Student: The target is a bacteriophage protein.

Target sequence: MNEITTMPELEACGWFVRTKRTDVDPSGLLVADCSAANDRGSMLATLFAASPNMAEILEIVAADADAGTIMLTSGVRLAIDAALIKAGRKKAPEPVRHFTINGGV

Starting binder: GTEEINRIAEEILKILEGYPDKEDKNRLNALILAKNVLASKNPRHKLIWFRALIRKFGRFLRSARRKAQ

Backbone model:
């Protein structure tokens, strides 16, 4: 299930992250409050608002690598996959278990 | 209702606009929230912004009190 890709576009509003403003929703919806981070709160809000865009770019890069259009080192590919798994955009591989002792413990 | 929320947000906005330290971060945080409460047309979104405003205005008042001591 990849529900994150249907999320509305985000933007920073000072120390806050909100859904993108439209004519019919001129304030947006408050998504996150970064003001507790004091001086760094506006930088965090900006970073967090961009995070869906960064995840989309990583997905595109991974897809291009799968298609053979670009080449990635194995270390870079693993890092991309780990980041996407952490973001909930990619399913973690299921480990092999119960194999040698017939009953996964 | 939303009329009471708007009335409270307007009162808070007046207090923040009149505060002499225009660069106070607690003031700036609360100002953003008050403007978003008033601008919101969706009652659920307005309430979410309002709850955040009340928390930040409380922080502003405590900070302003310490500076006055």
């Amino acid at each position: 299930m990849n529900e994150i890709t249907t999320m509305p576009e985000l933007e920073a509003c000072g120390w806050f992250v909100r859904t993108k403003r439209t004519d019919v929703d001129p304030s947006g919806l408050l998504v996150a409050d970064c003001s507790a981070a004091n001086d760094r709160g506006s930088m965090l809000a900006t970073l967090f608002a961009a995070s869906p865009n960064m995840a989309e770019i990583l997905e595109i890069v991974a897809a291009d690598a799968d298609a053979g259009t670009i080449m990635l080192t194995s270390g870079v590919r693993l890092a991309i996959d780990a980041a996407l798994i952490k973001a909930g955009r990619k399913k973690a591989p299921e480990p092999v278990r119960h194999f040698t002792i017939n009953g996964g413990v | 209702g939303t009329e009471e929320i708007n009335r409270i947000a307007e009162e808070i906005l007046k207090i923040l606009e009149g505060y002499p330290d225009k660069e106070d971060k607690n003031r700036l945080n609360a100002l953003i929230l008050a403007k978003n409460v008033l601008a919101s047309k969706n009652p659920r979104h307005k309430l979410i912004w309002f709850r955040a405003l009340i928390r930040k205005f409380g922080r502003f008042l405590r900070s302003a009190r310490r500076k006055a001591q």

The structures and outcomes here are computed predictions, so real binding may differ.

The first candidate carries the binder substitutions Leu33→Ile and Lys56→Asn. How does it fare?

Tutor: Predicted binding is weaker, so the starting design stays. In the binder's second helix, Ile33 touches the target's Phe16, as leucine does. In the third helix, Asn56 keeps a hydrogen bond to target Ser35, but the salt bridge to target Asp33 becomes a hydrogen bond. Binder Arg59 gains a bond to Ser35, while binder Leu28 and Ile32 lose touch with target Trp15. Lost charge pairing or looser packing could be responsible.

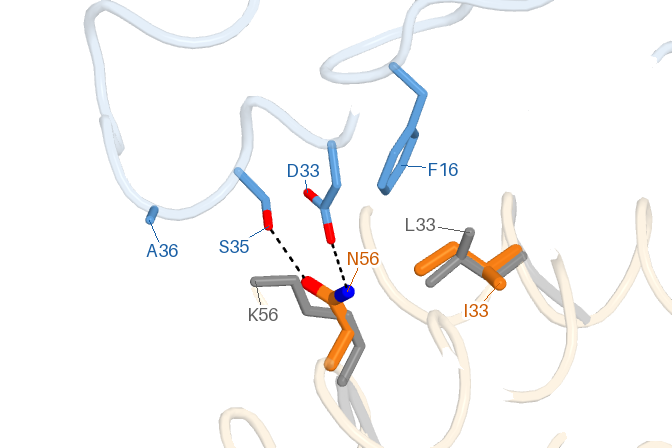
Leu33→Ile and Lys56→Asn are shown near target Phe16, Asp33 and Ser35, with old side chains gray, new ones orange and target residues blue. In every panel, a dashed line is a polar contact in that particular model; the text follows the consensus of the predictions, so the two can differ.

Student: What about Asn36→Glu together with His45→Ser?

Tutor: That candidate ranks far lower and is dropped. In the second helix, Glu36 replaces a hydrogen bond to target Arg18 with salt bridges to Arg18 and Arg21. In the third, His45 hydrogen-bonds to target Asp25 and rests against target Leu29, whereas the small serine only bonds to the backbone of target Gly28. The losses may outweigh the new charge pairs, though this candidate cannot separate the two substitutions.

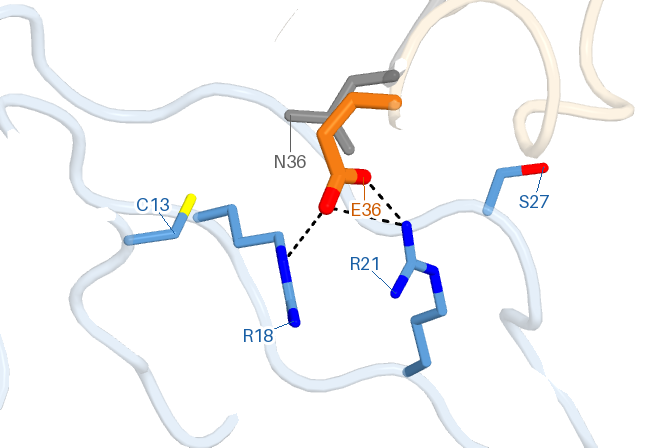
Asn36→Glu is shown with target Arg18, Arg21 and Ser27.

Student: How do Lys25→Met and Ile32→Met do?

Tutor: They are predicted to be very harmful, and neither is kept. In the starting design, both second-helix residues touch target Trp15, with Lys25 also pairing with target Asp39 and Ile32 meeting target Phe16. Flexible methionine supplies neither lysine's charge nor isoleucine's branched shape. The variant cannot be placed reliably on the target, so its contacts are unknown.

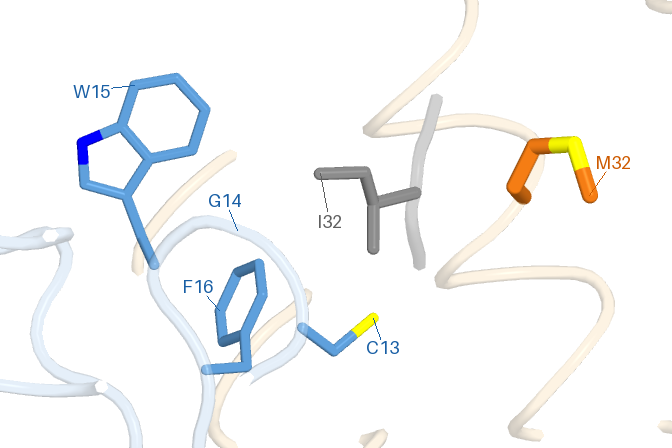
Ile32→Met is overlaid on the earlier design's pose, beside target Cys13, Trp15 and Phe16.

Student: And Asn29→Thr with His45→Leu?

Tutor: Predicted affinity falls sharply, with no dependable bound arrangement, so the pair is rejected. Binder Asn29, in the second helix, normally lies against target Trp15 and Phe16, where a branched threonine may fit poorly. Leucine, meanwhile, cannot reproduce histidine's hydrogen bond to target Asp25. Either could account for the result.

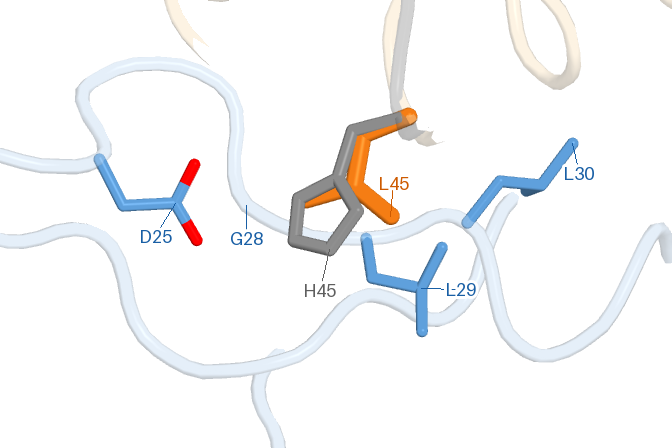
His45→Leu is laid onto the earlier pose, near target Asp25, Gly28 and Leu29.

Student: What does His45→Tyr do alone?

Tutor: It is predicted to destabilize the complex greatly, leaving the binder's position uncertain. Tyrosine is aromatic and can form hydrogen bonds, but it is longer and holds its polar group farther out. The target loop around Asp25 and Leu29 seems to need histidine's particular size and geometry, and His45 stays.

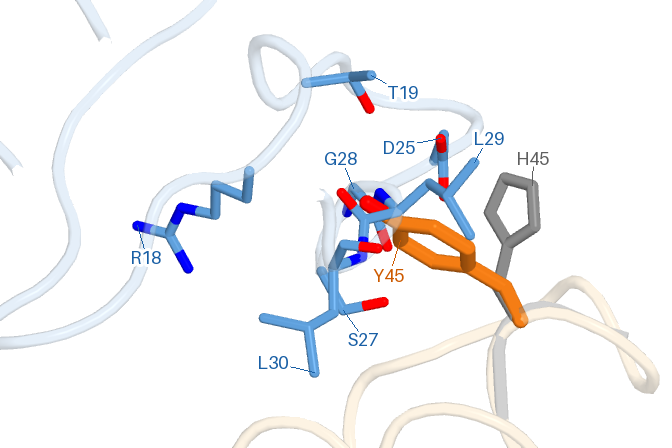
His45→Tyr is superimposed on the earlier pose, among target Arg18, Asp25 and Leu29.

Student: What happens with Lys25→Leu?

Tutor: Predicted binding is much weaker, and lysine remains. Leucine could in principle cover target Trp15, but it cannot form the salt bridge to target Asp39. With no trustworthy structure the cause is unclear, although this and the methionine candidate both suggest that a purely hydrophobic side chain is not enough here.

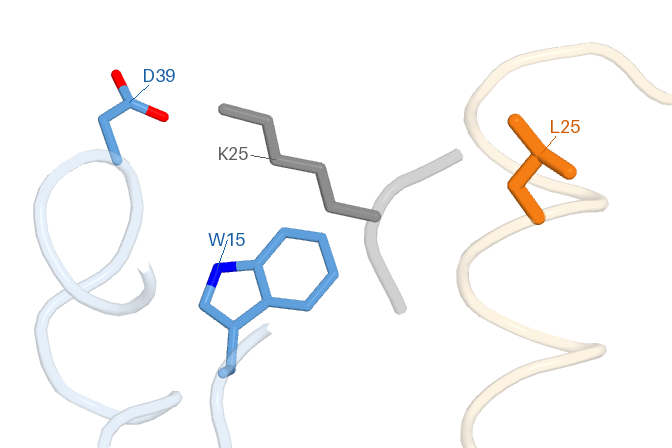
Lys25→Leu is placed on the earlier pose, beside target Trp15 and Asp39.

Student: How does Ile32→Gln compare?

Tutor: It ranks lower than the starting design and is set aside. Isoleucine contacts target Trp15 and Phe16, while glutamine contacts Cys13 and Phe16. Binder Lys25 also leaves Trp15, and binder Asn36 loses its hydrogen bond to target Arg18. A polar amide is probably a poorer partner for this largely nonpolar patch.

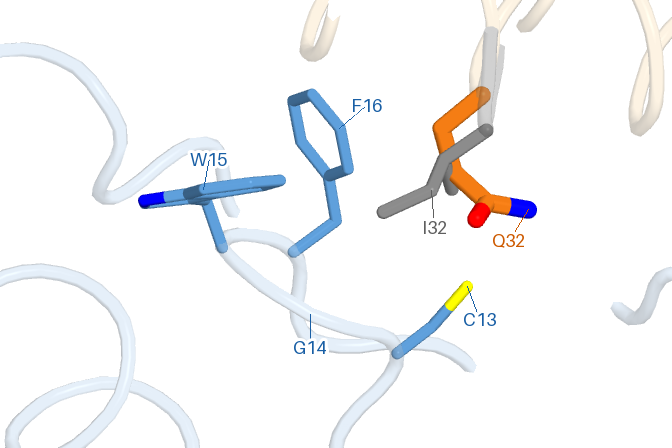
Ile32→Gln appears with target Cys13, Trp15 and Phe16.

Student: What about Asn36→Glu by itself?

Tutor: Predicted affinity rises, making this the best design so far. Where asparagine hydrogen-bonds to target Arg18, glutamate forms a salt bridge with target Arg21 and nestles against target Ser27, hydrogen-bonding to it. Binder His45 also gains contact with target Gly28, although binder Ile48 and Trp49 lose some packing. Extra reach and a negative charge appear to suit this arginine-bearing region. That points to His45→Ser as the likely problem in the earlier pair.

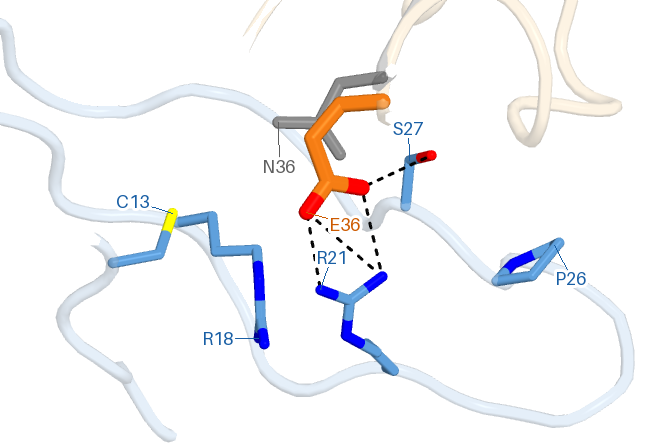
Asn36→Glu is drawn among target Arg18, Arg21, Pro26 and Ser27.

Student: With Glu36 carried forward, what do Leu13→Ala and His45→Ser do?

Tutor: Together they are predicted to be very harmful, so both are discarded. Position 13, in the binder's first helix, has no lasting target contact with either side chain. Ser45 keeps the hydrogen bond to the backbone of target Gly28, but gives up histidine's bond to target Asp25 and its snug fit against Gly28 and Leu29. Serine is again the suspect, though the smaller alanine might also weaken the binder's own fold.

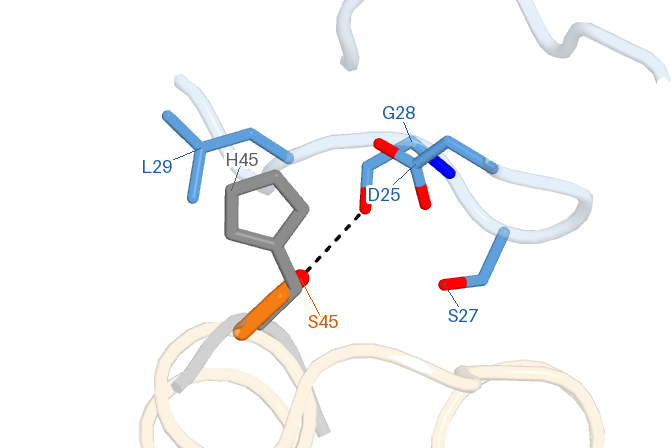
His45→Ser is shown beside target Asp25, Gly28 and Leu29.

Student: What is the effect of Trp49→Phe?

Tutor: Predicted binding is far weaker, and no clear binding mode emerges, so tryptophan stays. From the third helix, Trp49 lies against target Arg18, Ser27 and Leu30 and hydrogen-bonds to the backbone of Gly28. Phenylalanine has a smaller ring surface and no side-chain hydrogen bond donor, and both differences may matter.

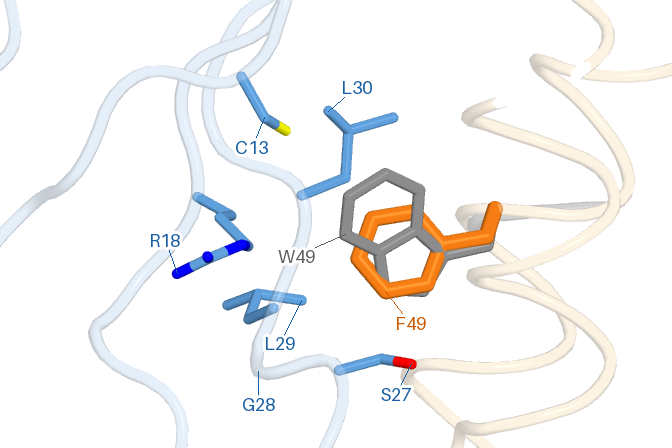
Trp49→Phe is overlaid on the earlier pose, with target Arg18, Ser27, Gly28 and Leu30.

Student: And reversing a charge, with Lys25→Glu?

Tutor: This is predicted to be helpful, and Glu25 joins Glu36 in the best design so far. Lysine's salt bridge to target Asp39 disappears, and glutamate lies against target Trp15 instead. The bridge therefore looks dispensable, so its loss alone cannot explain the leucine result. Perhaps this position favors a side chain that can touch the ring while keeping a charged tip in water, but the contacts do not really explain the gain.

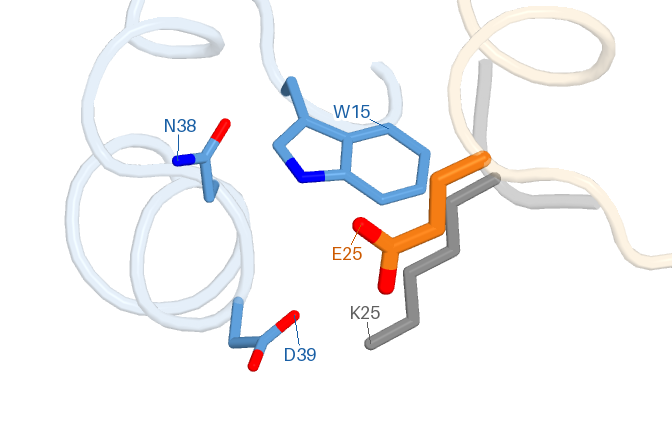
Lys25→Glu appears near target Trp15, Asn38 and Asp39.

Student: How does that design respond to Asn29→Val plus Glu36→Leu?

Tutor: Predicted affinity falls steeply, and the pair is dropped. The variant has no reliable placement, but leucine clearly cannot make Glu36's salt bridges, which by now involve both Arg18 and Arg21 of the target. Valine also changes the shape facing target Trp15 and Phe16. Their separate effects are unknown.

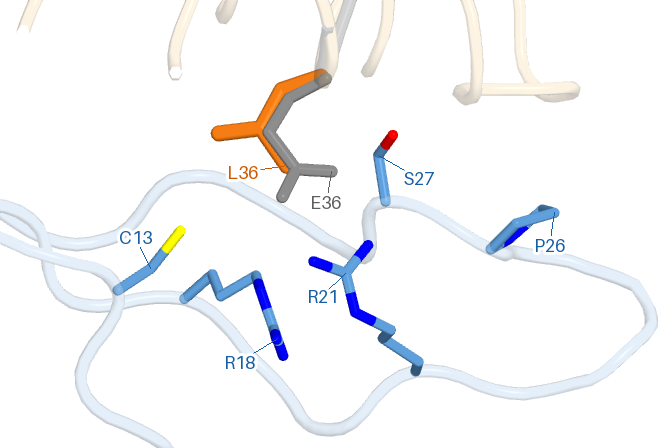
Glu36→Leu is laid onto the earlier pose, near target Arg18, Arg21 and Ser27.

Student: What about Leu33→Asp?

Tutor: It ranks far lower, without a credible bound structure, so Leu33 is retained. Leucine offers a nonpolar surface to target Phe16. Burying a short, charged aspartate against that ring would probably cost it favorable interactions with water and give little in return.

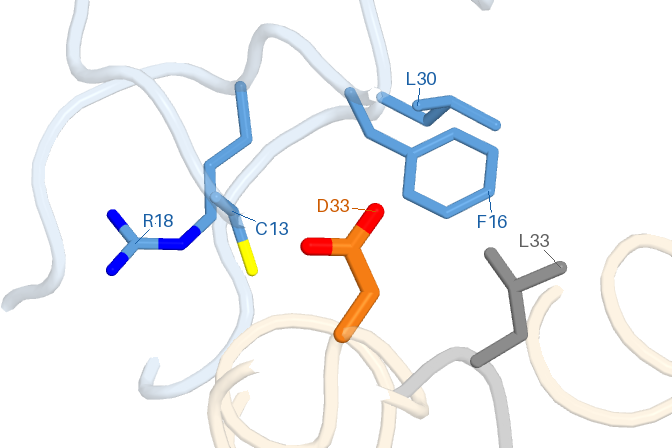
Leu33→Asp is superimposed on the earlier pose, beside target Phe16, Arg18 and Leu30.

Student: How does Trp49→Leu fare?

Tutor: The substitution is predicted to destabilize the complex severely and is not kept. Its contacts cannot be assigned, but leucine lacks both the broad ring that spans target Arg18, Ser27 and Leu30 and the donor for target Gly28. Hydrophobic character alone seems insufficient.

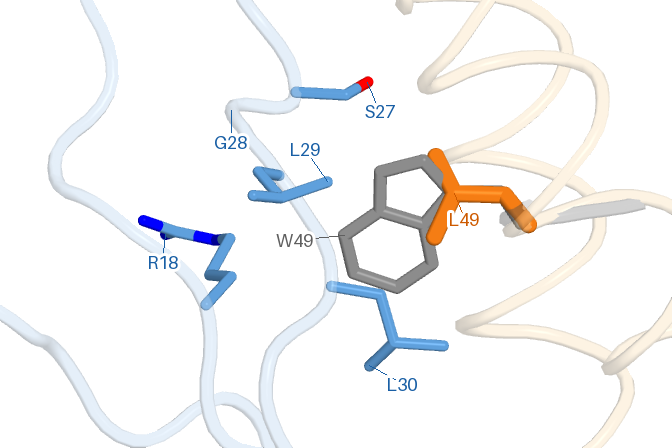
Trp49→Leu is placed on the earlier pose, among target Arg18, Gly28 and Leu30.

Student: And Trp49→Tyr?

Tutor: Predicted binding is again much weaker, with the docking unresolved, and Trp49 stays. Tyrosine has both a ring and a donor, but its hydroxyl sits in a different place from tryptophan's ring nitrogen. Taken with phenylalanine and leucine, this suggests that tryptophan's shape is what allows it to fill the site while bonding to target Gly28.

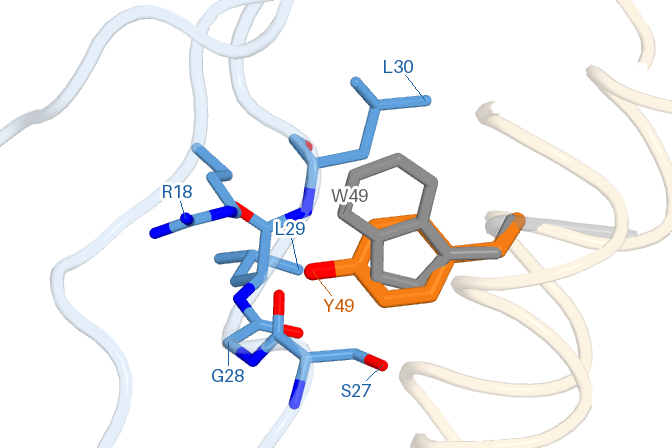
Trp49→Tyr is overlaid on the earlier pose, near target Arg18, Ser27 and Gly28.

Student: What does Asn29→Asp do?

Tutor: It is predicted to be very harmful and is rejected. Aspartate is nearly the same size as asparagine, but would bring a negative charge against target Trp15 and Phe16 and remove the amide's hydrogen bond donor. Either might explain the result, though the modelled complex is too uncertain to show which.

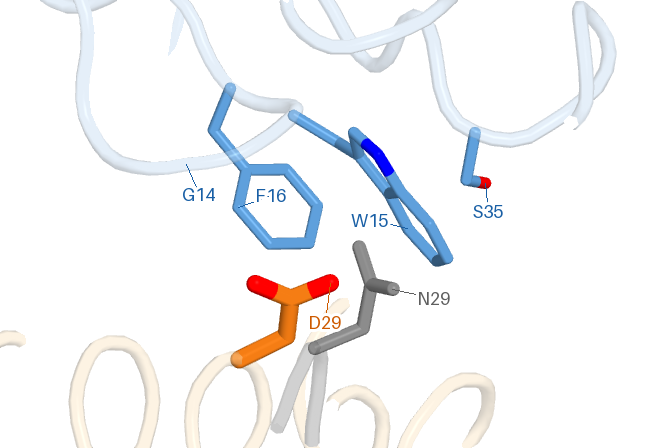
Asn29→Asp is shown with target Gly14, Trp15 and Phe16.

Student: What about Asn29→Trp at the same position?

Tutor: Predicted affinity falls, though less drastically, and asparagine remains. Tryptophan keeps contact with target Trp15 but exchanges target Phe16 for Ser35. Binder Ile32 gains contact with Trp15 while binder Glu25 loses it. The bulky ring seems to rearrange a patch better served by a small, neutral amide.

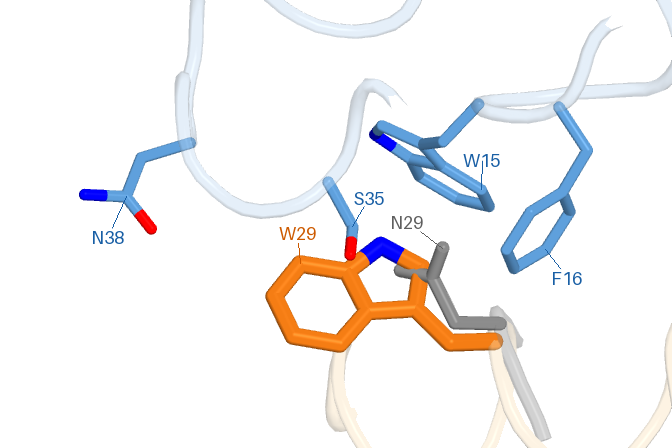
Asn29→Trp is drawn beside target Trp15, Phe16 and Ser35.

Student: How do Arg7→Lys and Lys56→Leu do together?

Tutor: They are predicted to stabilize the complex, and both enter the best design so far. Position 7, in the first helix, makes no consistent target contact before or after. At position 56, lysine's hydrogen bond to target Ser35 gives way to leucine resting against target Trp15. Nonpolar cover for that ring is a plausible reason for the gain, but neither substitution is seen alone, so the credit belongs to the pair.

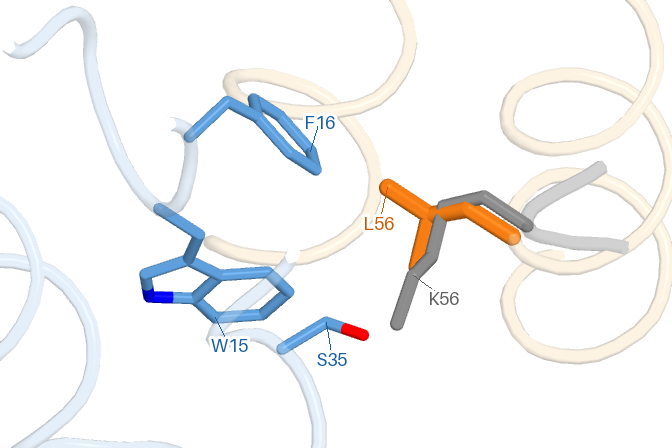
Lys56→Leu appears with target Trp15, Phe16 and Ser35.

Student: What happens with Ile32→His and Trp49→Leu?

Tutor: This candidate ranks far lower, has no settled position on the target, and is discarded. Histidine puts a polar ring where isoleucine meets target Cys13 and Phe16, and leucine removes tryptophan's bond to target Gly28. Trp49→Leu is already predicted to be very harmful alone, so little can be concluded about His32.

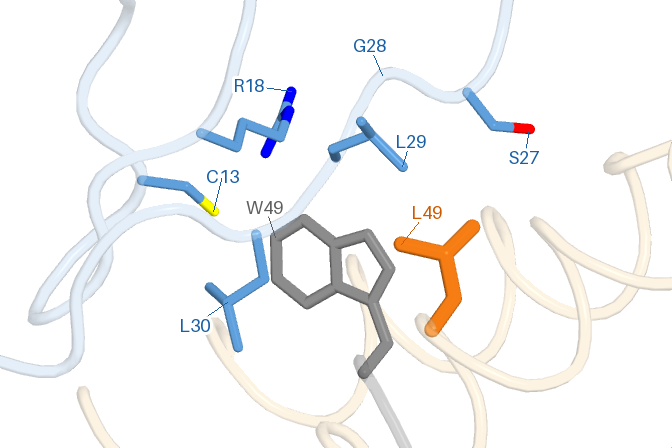
Trp49→Leu is laid onto the earlier pose, with target Cys13, Arg18, Gly28 and Leu30.

Student: Which design is best overall?

Tutor: It is the one carrying Arg7→Lys, Lys25→Glu, Asn36→Glu and Lys56→Leu. It ranks far higher than the start, and its interface is predicted with confidence.

Final binder: GTEEINKIAEEILKILEGYPDKEDENRLNALILAKEVLASKNPRHKLIWFRALIRLFGRFLRSARRKAQ

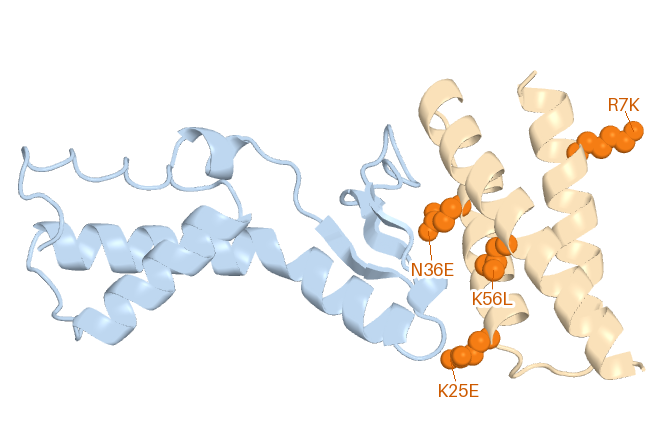
The whole final complex is shown with the target pale blue, the binder pale orange and the side chains that differ from the start as orange spheres.

Student: So what does this target want from a binder?

Tutor: The predictions favor a binder that covers two neighboring regions. Around the target's aromatic Trp15 and Phe16, they favor nonpolar Ile32 and Leu33 against Phe16, plus a small, neutral Asn29 that touches both residues and bonds to the Trp15 backbone. Binder Glu25, Leu56 and Arg59 also surround Trp15, although the support for Leu56 comes only from a paired substitution.

Along the target's Arg18 and its loop from Arg21 to Leu30, they favor precise polar partners. Binder Glu36 supplies a negative charge for the arginines and bonds to Ser27, His45 bonds to Asp25 and the Gly28 backbone, and Trp49 combines a broad ring with its own bond to Gly28.

They argue against replacing the binder's His45 or Trp49, even with other aromatics, and against a polar residue at 32, a negative charge at 29 or 33, a bulky ring at 29, or a purely hydrophobic side chain at 25.